# A helical minibinder against a bacterial GAF domain

The target is a bacterial GAF domain-containing protein, and the sequence shown may cover only one domain.

Target sequence: MNKQPAFDEILELVKESELTGRELREFAMAQLDTLPTYDWSGIYILRGEMLHLDAYVGAATDHTEIPVGRGVCGTAVAENKNQVIVDVRELSNYLSCSAFTRSELVVLIRNGETILGQIDIDGHEIGAFDAQDERFLEDLAALLAYRWE

The site spans helical residues such as L13, A30 and D33, strand residues D39 and V57, and loops carrying S17–L19, G58–D62, S98–F100 and H124. The binder has 73 residues and faces this surface with two helices.

Starting binder: QDISIKILEKLIERLESELDEIGVEMKREGEEGNSESAKEYRRLAEQRKKLRRQANAAMMLLEMKKKAKRAAR

Predicted structure:
């Protein structure tokens, strides 16, 4: 299955939208929810040393505030590096939201060297996300950063 | 034209409310984690994706109508 046409369509929809800020982030997450293996999609905003859940689609979660350095999301900020997790059950630092999550992809949203937040995707299948997904989400992150607020 | 925008906004609110309710049910099933919960979780996930497609279609139409209204000024 070639994923790129769906990624390109979503990027175009977000690019052409006149929305900004939280409304654009909500719109973007809604578009990701149409992708087969994107079983939970959300954005956390970084404020100081804490990630705060902003827009999301999928199951509700108790992980609405995540300290830098904690879990996959907090590690992405602490290391200043995206996280591509093939199998969450092989991690010791994983923050479990659901018994059914098997993989995770975290892509940082930046303005220059400043981390604004991150896109966090959970999948129910092992190995749901690869470099193609990461590049797509980096392009999406750039679009969101330009109209952050 | 304003009436169709208001109708679409109400439809989107209703669909998002239904999606939120499904999300709460999915959280509950995800915490259980047994085989029966897995089946129900999958059913809810499929239902959520179907409703999401409807909500997204309405959101696109709403944006198109708002753009057309602004262009007409």
């Amino acid at each position: 299955m070639n994923k790129q046409p769906a990624f390109d369509e979503i990027l175009e929809l977000v690019k052409e939208s006149e929305l900004t800020g939280r409304e654009l982030r909500e719109f973007a997450m809604a578009q990701l929810d149409t992708l087969p293996t994107y079983d939970w999609s959300g954005i956390y905003i970084l404020r100081g040393e804490m990630l705060h859940l902003d827009a999301y689609v999928g199951a509700a979660t108790d992980h609405t505030e995540i300290p830098v350095g904690r879990g996959v999301c907090g590690t992405a900020v602490a290391e200043n590096k995206n996280q591509v997790i093939v199998d969450v059950r092989e991690l010791s630092n994983y923050l479990s939201c659901s018994a059914f999550t098997r993989s995770e992809l975290v892509v940082l949203i930046r303005n220059g060297e400043t981390i604004l937040g991150q896109i966090d995707i959970d999948g129910h299948e092992i190995g749901a996300f690869d470099a193609q997904d990461e590049r797509f989400l980096e392009d999406l992150a750039a679009l969101l950063a330009y109209r952050w607020e | 034209q304003d009436i169709s925008i208001k109708i679409l906004e109400k439809l989107i609110e209703r669909l998002e409310s239904e999606l939120d309710e499904i999300g709460v049910e999915m959280k509950r099933e995800g915490e259980e984690g047994n085989s029966e919960s897995a089946k129900e979780y999958r059913r809810l996930a499929e239902q959520r994706k179907k409703l999401r497609r409807q909500a997204n279609a309405a959101m696109m139409l709403l944006e198109m109508k708002k753009k057309a209204k602004r262009a007409a000024r």

All structures and binding effects here come from computed models of the complex, and none is measured. Each step makes substitutions in the binder and is compared with the best design so far, which changes only when a variant is said to be kept.

## The middle of helix 2

Step 1. What does Q47L, in helix 2, do?

Result: Predicted affinity is essentially unchanged. Neither glutamine nor leucine holds a steady contact with the target, so the added hydrophobic surface appears to have no partner.

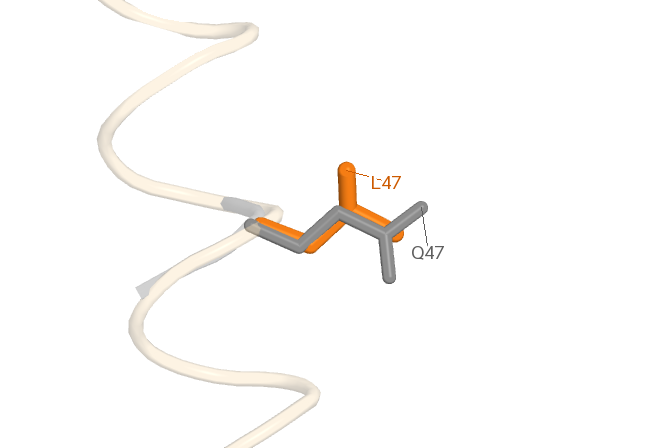
Q47L, with no target residue near enough to draw; close-ups show old side chains in gray, new ones in orange and target residues in blue. Throughout, dashed lines are the polar contacts of just the one model drawn; some don't hold up in repeat predictions, and the text doesn't count them.

Step 2. How does the design respond to R48F/R52H/R70M, all in helix 2?

Result: Predicted affinity is far lower, and the binder cannot be placed reliably. Binder R48 and R52 form salt bridges with target D33, and binder R70 with target E18. Removing so much positive charge opposite acidic residues is a plausible cause, though no single substitution can be blamed.

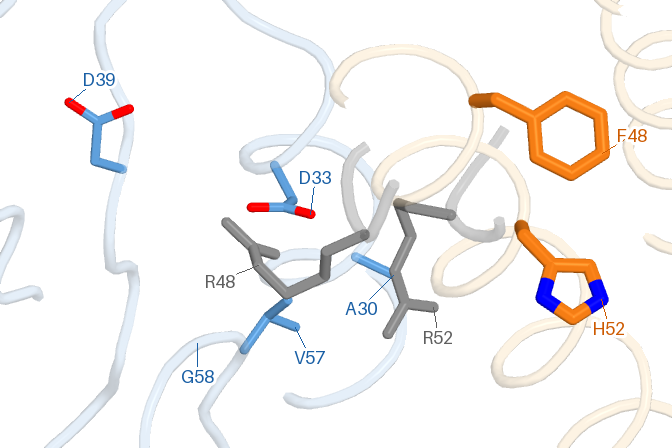
R48F and R52H beside target A30, D33, D39, V57 and G58.

Step 3. What follows from Y41R, earlier in the same helix?

Result: This is expected to reduce affinity sharply, and the model settles on no dependable pose. Binder Y41 rests against target F100 and H124. A flexible, charged arginine probably cannot replace its broad aromatic face.

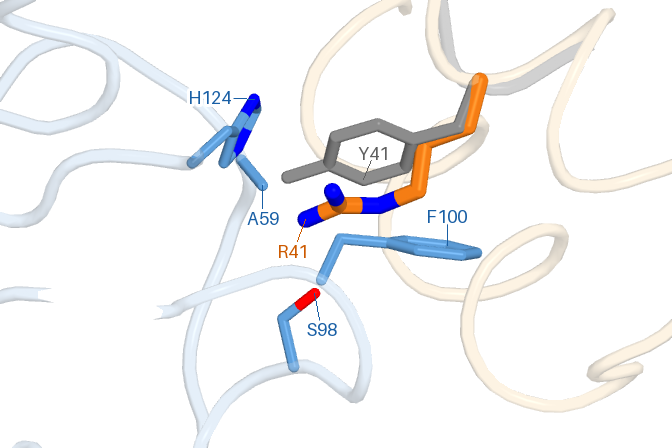
Y41R, overlaid on the earlier pose, with target A59, S98, F100 and H124.

## Around target F100 and S17

Step 4. What happens with G30Y in helix 1?

Result: Predicted affinity is much lower, with no convincing binding mode. Binder G30 comes close enough to target A99 for their backbones to hydrogen-bond. That approach likely leaves too little room for a tyrosine ring.

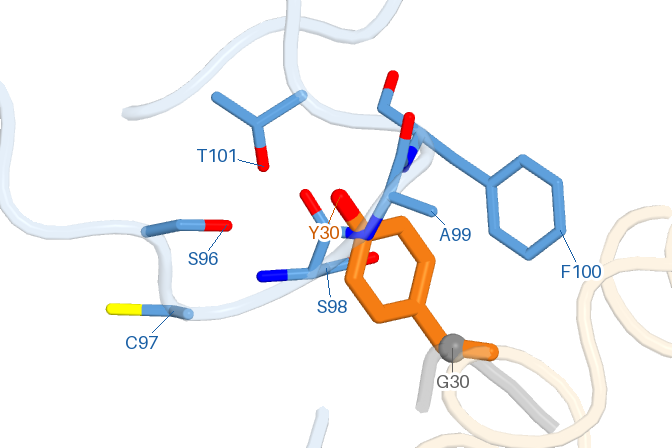
G30Y, overlaid on the earlier pose, beside target S96–T101.

Step 5. How does S37D/Y41A/E63P, along helix 2, compare?

Result: The set is expected to reduce affinity greatly, and the pose becomes uncertain. Binder S37 only grazes target F100, but Y41A removes the ring lying on that residue. E63P removes a hydrogen bond to target S17 and puts proline inside a helix. Either loss could be responsible.

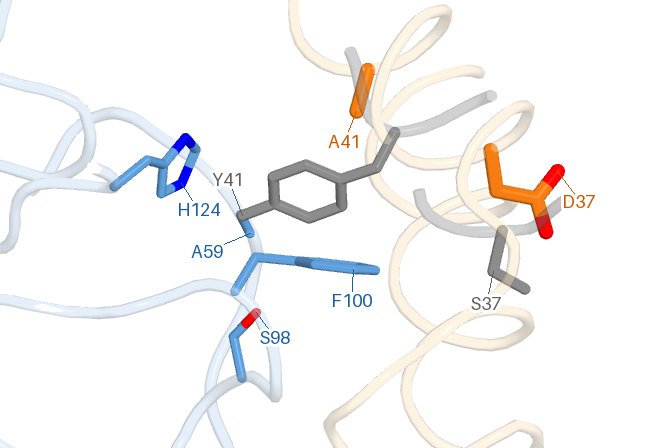
S37D and Y41A, overlaid on the earlier pose, with target A59, S98, F100 and H124.

Step 6. What is the effect of E29N/A38P/E63R, spread over both helices?

Result: Predicted affinity is far lower, again without a trustworthy pose. Binder E29 makes only glancing contact with target F100, whereas A38 packs against it, and proline there may distort the helix. E63R also reverses the charge of the side chain bonded to target S17. These effects cannot be separated.

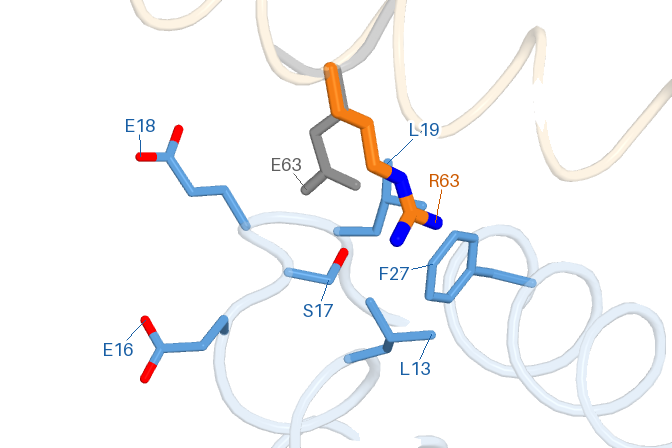
E63R, overlaid on the earlier pose, near target L13, E16–L19 and F27.

## Facing the target's acidic residues

Step 7. Where does E31K/R48H/R70Q leave the design?

Result: It has much lower predicted affinity. Binder K31 turns a like-charge encounter with target D62 into a salt bridge. However, H48 loses arginine's salt bridge to target D33, Q70 scarcely reaches target E18, and binder R52 also loses its bridge to D33. The losses seem to outweigh the new charge pair.

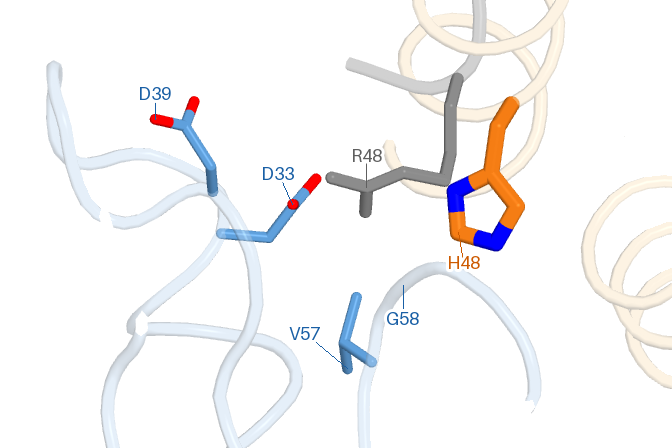
R48H with target D33, D39, V57 and G58.

Step 8. What does K27I do in helix 1?

Result: It is expected to reduce affinity severely, leaving the binder's placement in doubt. Binder K27 lies along target A60 and T61 and forms a salt bridge with D62. Isoleucine is hydrophobic like the lysine stem, but lacks the reach and charge that this loop seems to favor.

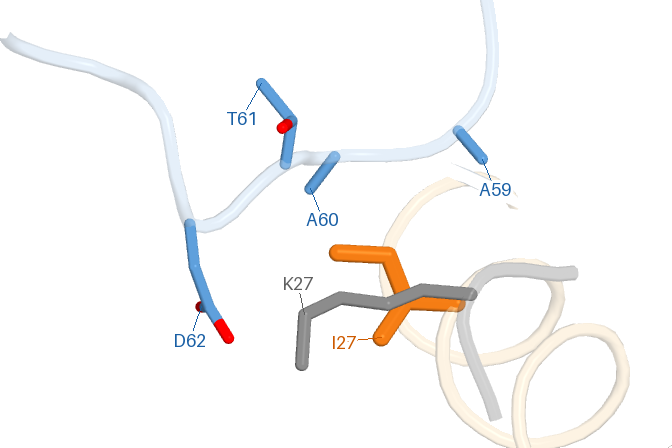
K27I beside target A59–D62.

Step 9. And K67Y, toward the end of helix 2?

Result: Predicted affinity is far lower. Binder K67 hydrogen-bonds to the backbone of target E16 and leans on E18, while tyrosine keeps no steady contact. A flexible, positive side chain appears better suited to this acidic patch.

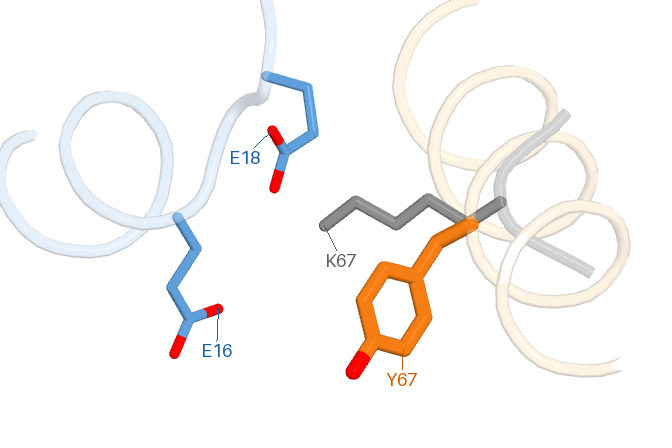
K67Y near target E16 and E18.

Step 10. What comes of R52Q in the middle of helix 2?

Result: Predicted affinity is higher, and R52Q is kept. Glutamine still packs against target D33, but gives up the salt bridge and the contact with A30. Binder K49 gains packing on target D33 and K27 on D62, while R48 and K49 lose some hydrogen bonds to the target backbone. With R48 and K49 already serving D33, another positive charge may be surplus, although the contacts do not clearly explain the gain.

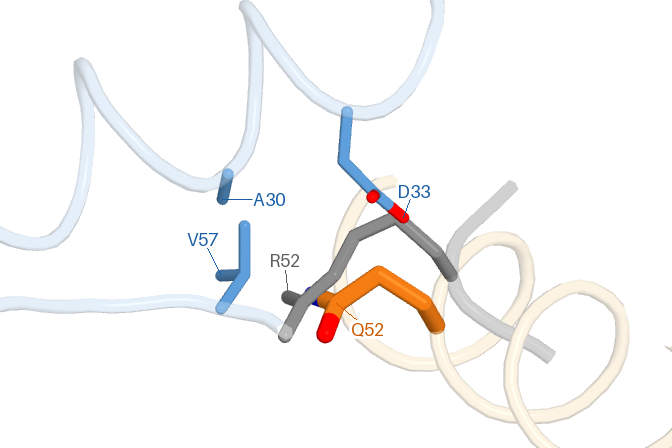
R52Q with target A30, D33 and V57.

Step 11. How does R70N, near the binder's C-terminus, fare?

Result: Predicted affinity stays about level. Binder R70 forms a salt bridge with target E18, which the shorter asparagine hardly reaches. That bridge therefore seems dispensable in this design.

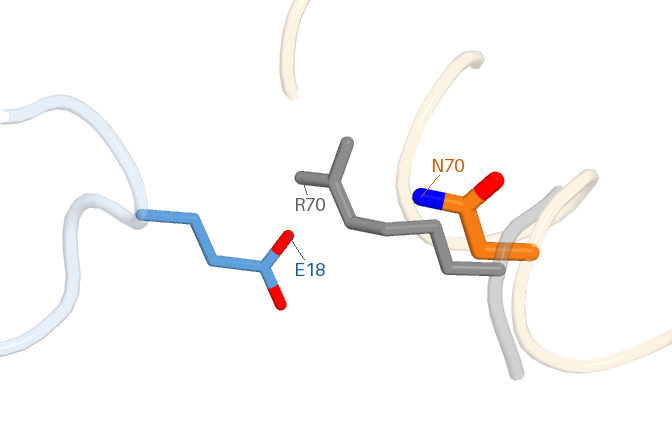
R70N beside target E18.

## Helix 1 and the outer contacts of helix 2

Step 12. What does G23S/V24Q/G30S do to the design?

Result: Together these substitutions in helix 1 are expected to enhance affinity, and all are kept. Binder S23 retains the backbone hydrogen bond with target A60, adds one to the backbone of G58, and packs against A59 and A60. Binder S30 retains the backbone bond with target A99 and gains packing on S98 and F100. Binder Q24, like valine, only brushes target A60. Serine seems small enough to fill these close approaches, but the credit belongs to the set.

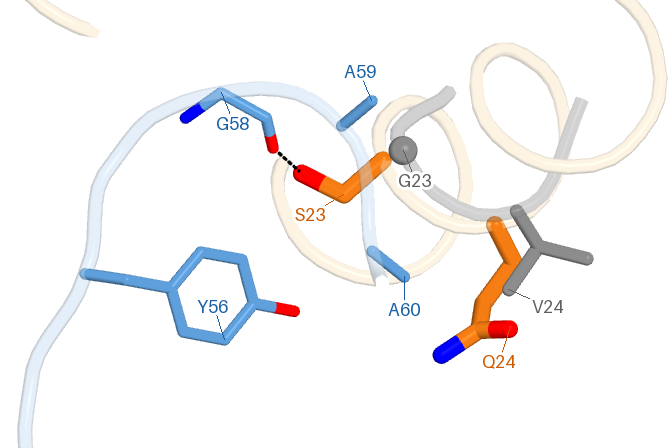
G23S and V24Q with target Y56, G58, A59 and A60.

Step 13. What happens with E29Q/Q52R/K67H?

Result: Predicted affinity is much lower. Binder R52 returns to target A30 and D33 without recovering its salt bridge, H67 trades packing on target E18 for a hydrogen bond, and Q29 remains marginal. Binder S23 also loses packing on target A60. Undoing R52Q and replacing K67 are both plausible contributors, given steps 9 and 10.

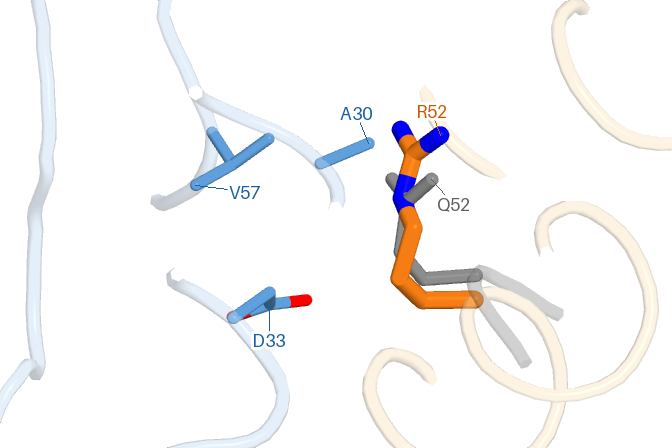
Q52R with target A30, D33 and V57.

Step 14. How does S23M/K27Y/E63H compare with the best design so far?

Result: It is expected to reduce affinity substantially. Binder M23 loses serine's hydrogen bond to the backbone of target G58, Y27 offers target D62 a hydrogen bond in place of a salt bridge, and H63 loses the bonds to target S17 and E18. Binder S30 also loses its backbone bond with target A99, suggesting that the bulkier residues shift helix 1.

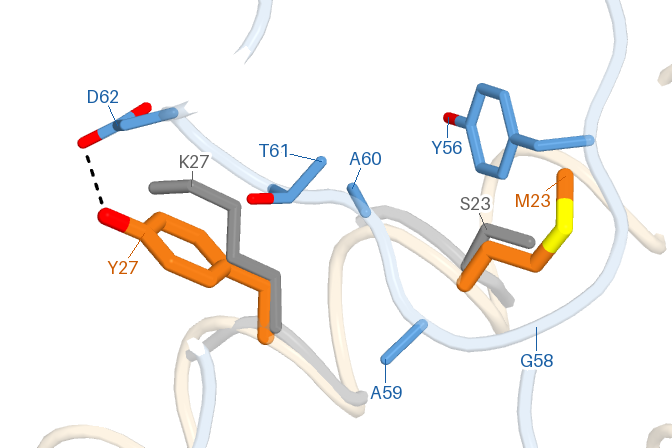
S23M and K27Y with target Y56 and G58–D62.

## The F100 patch and the tail of helix 2

Step 15. What is the outcome of E31K/A38W/Y41R?

Result: Predicted affinity is far lower, and no reliable pose emerges. Y41R, which was enough for such a loss in step 3, again removes the ring from target F100 and H124. Tryptophan at binder position 38 might also crowd target F100. Any benefit from K31 facing target D62 is hidden.

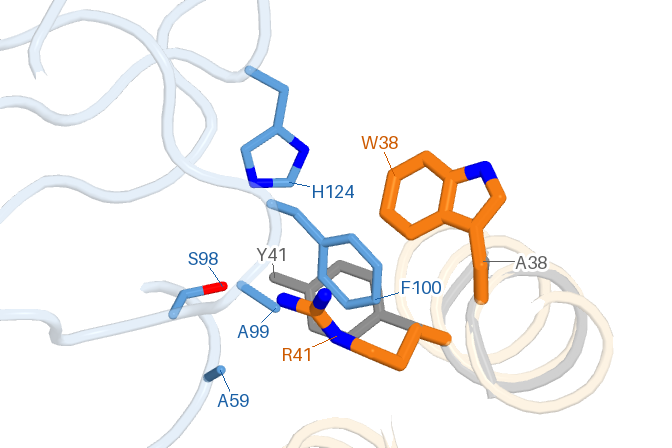
A38W and Y41R, overlaid on the earlier pose, with target A59, S98–F100 and H124.

Step 16. What about I22L/R42F/A45H?

Result: Predicted affinity is higher, and all three are kept. None of the original residues has a steady target contact, and neither does L22. Binder F42 now packs against target F100 and H124, while H45 hydrogen-bonds to target D39 and lies against H124. Binder Y41 gains a hydrogen bond to target H124, though S30 loses its backbone bond with target A99. The enlarged cluster of rings is a likely explanation, but no substitution is tested alone.

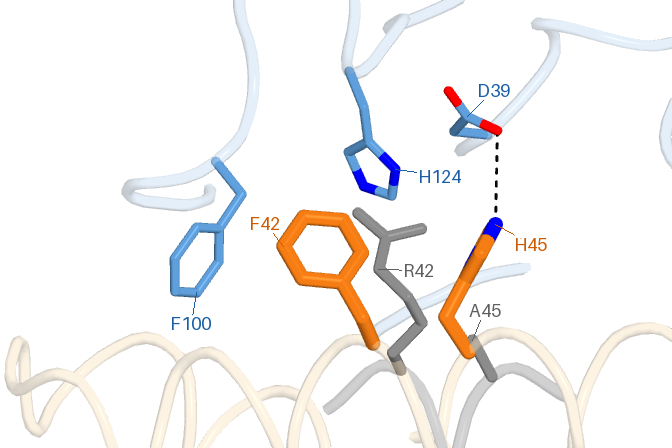
R42F and A45H with target D39, F100 and H124.

Step 17. What does R70I do near the end of helix 2?

Result: It is expected to reduce affinity strongly. Isoleucine loses the salt bridge and makes only faint contact with target E18. So did asparagine in step 11, without a penalty, so the contacts do not explain the difference. A branched, hydrophobic residue may suit this spot poorly, or the intervening substitutions may matter.

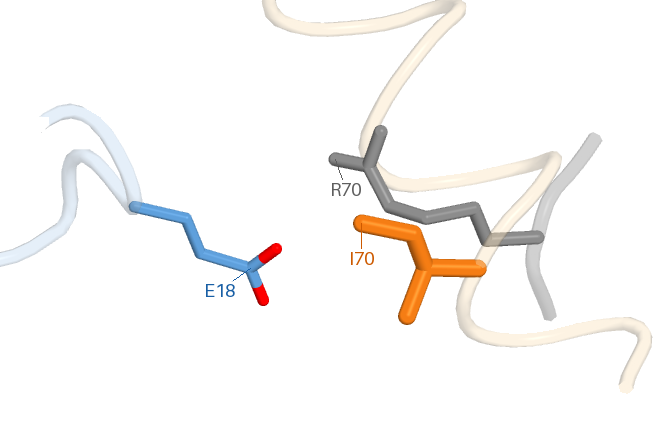
R70I beside target E18.

Step 18. How does the design take S30V in helix 1?

Result: Predicted affinity barely moves, so serine stays. Valine retains the packing on target F100 and adds contact with S98. The position seems to accept either small side chain, in contrast to the tyrosine of step 4.

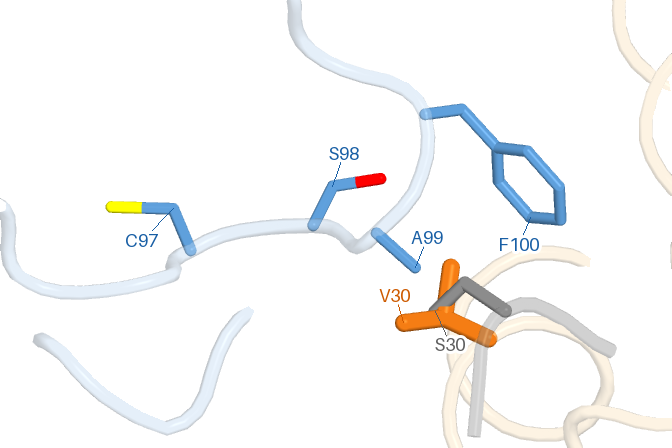
S30V beside target C97–F100.

Step 19. What follows from A38R in helix 2?

Result: No real change in affinity is predicted, and alanine stays. Both residues pack against target F100. Arginine's stem probably supplies that contact while its charge finds no partner.

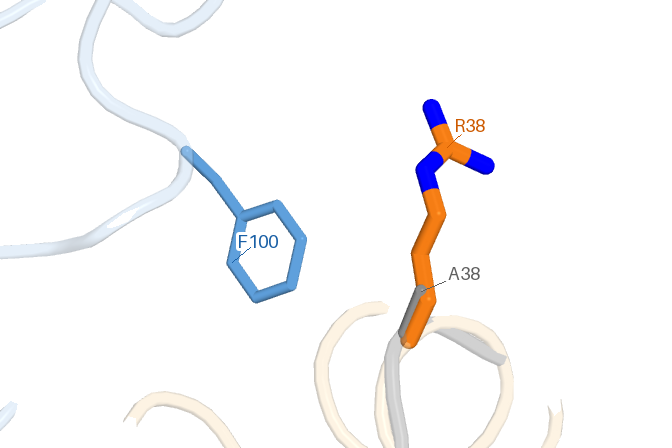
A38R beside target F100.

## What this target wants

The best design overall comes from step 16 and carries I22L/G23S/V24Q/G30S/R42F/A45H/R52Q. Its predicted affinity is far higher than that of the starting binder, and its interface is modelled with confidence.

Final binder: QDISIKILEKLIERLESELDELSQEMKRESEEGNSESAKEYFRLHEQRKKLQRQANAAMMLLEMKKKAKRAAR

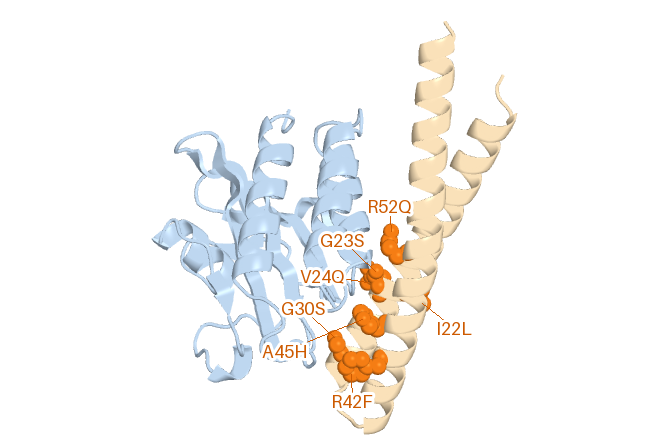
The final complex, with the target in pale blue, the binder in pale orange and side chains that differ from the start as orange spheres.

The predictions favor aromatic rings against target F100 and H124. Binder Y41 has the clearest support, while F42 and H45, which also reaches target D39, are supported as part of a set. They favor small residues at binder positions 23 and 30, where helix 1 approaches the target backbone: serine at 23, and serine or valine at 30.

Positive charge is favored in particular places: binder K27 facing target D62, and K67 beside target E16 and E18. Binder R48 and K49 at target D33, and E63 at target S17, persist in the final interface, though none is tested alone. At binder position 52, neutral glutamine is preferred to arginine. Position 70 tolerates asparagine in place of arginine, and positions 38 and 47 allow some freedom.

The models argue against a bulky ring at binder position 30, replacing Y41 with arginine or K67 with tyrosine, and isoleucine at 27 or 70. Variants that put proline in helix 2 or remove several arginines together also have much lower predicted affinity.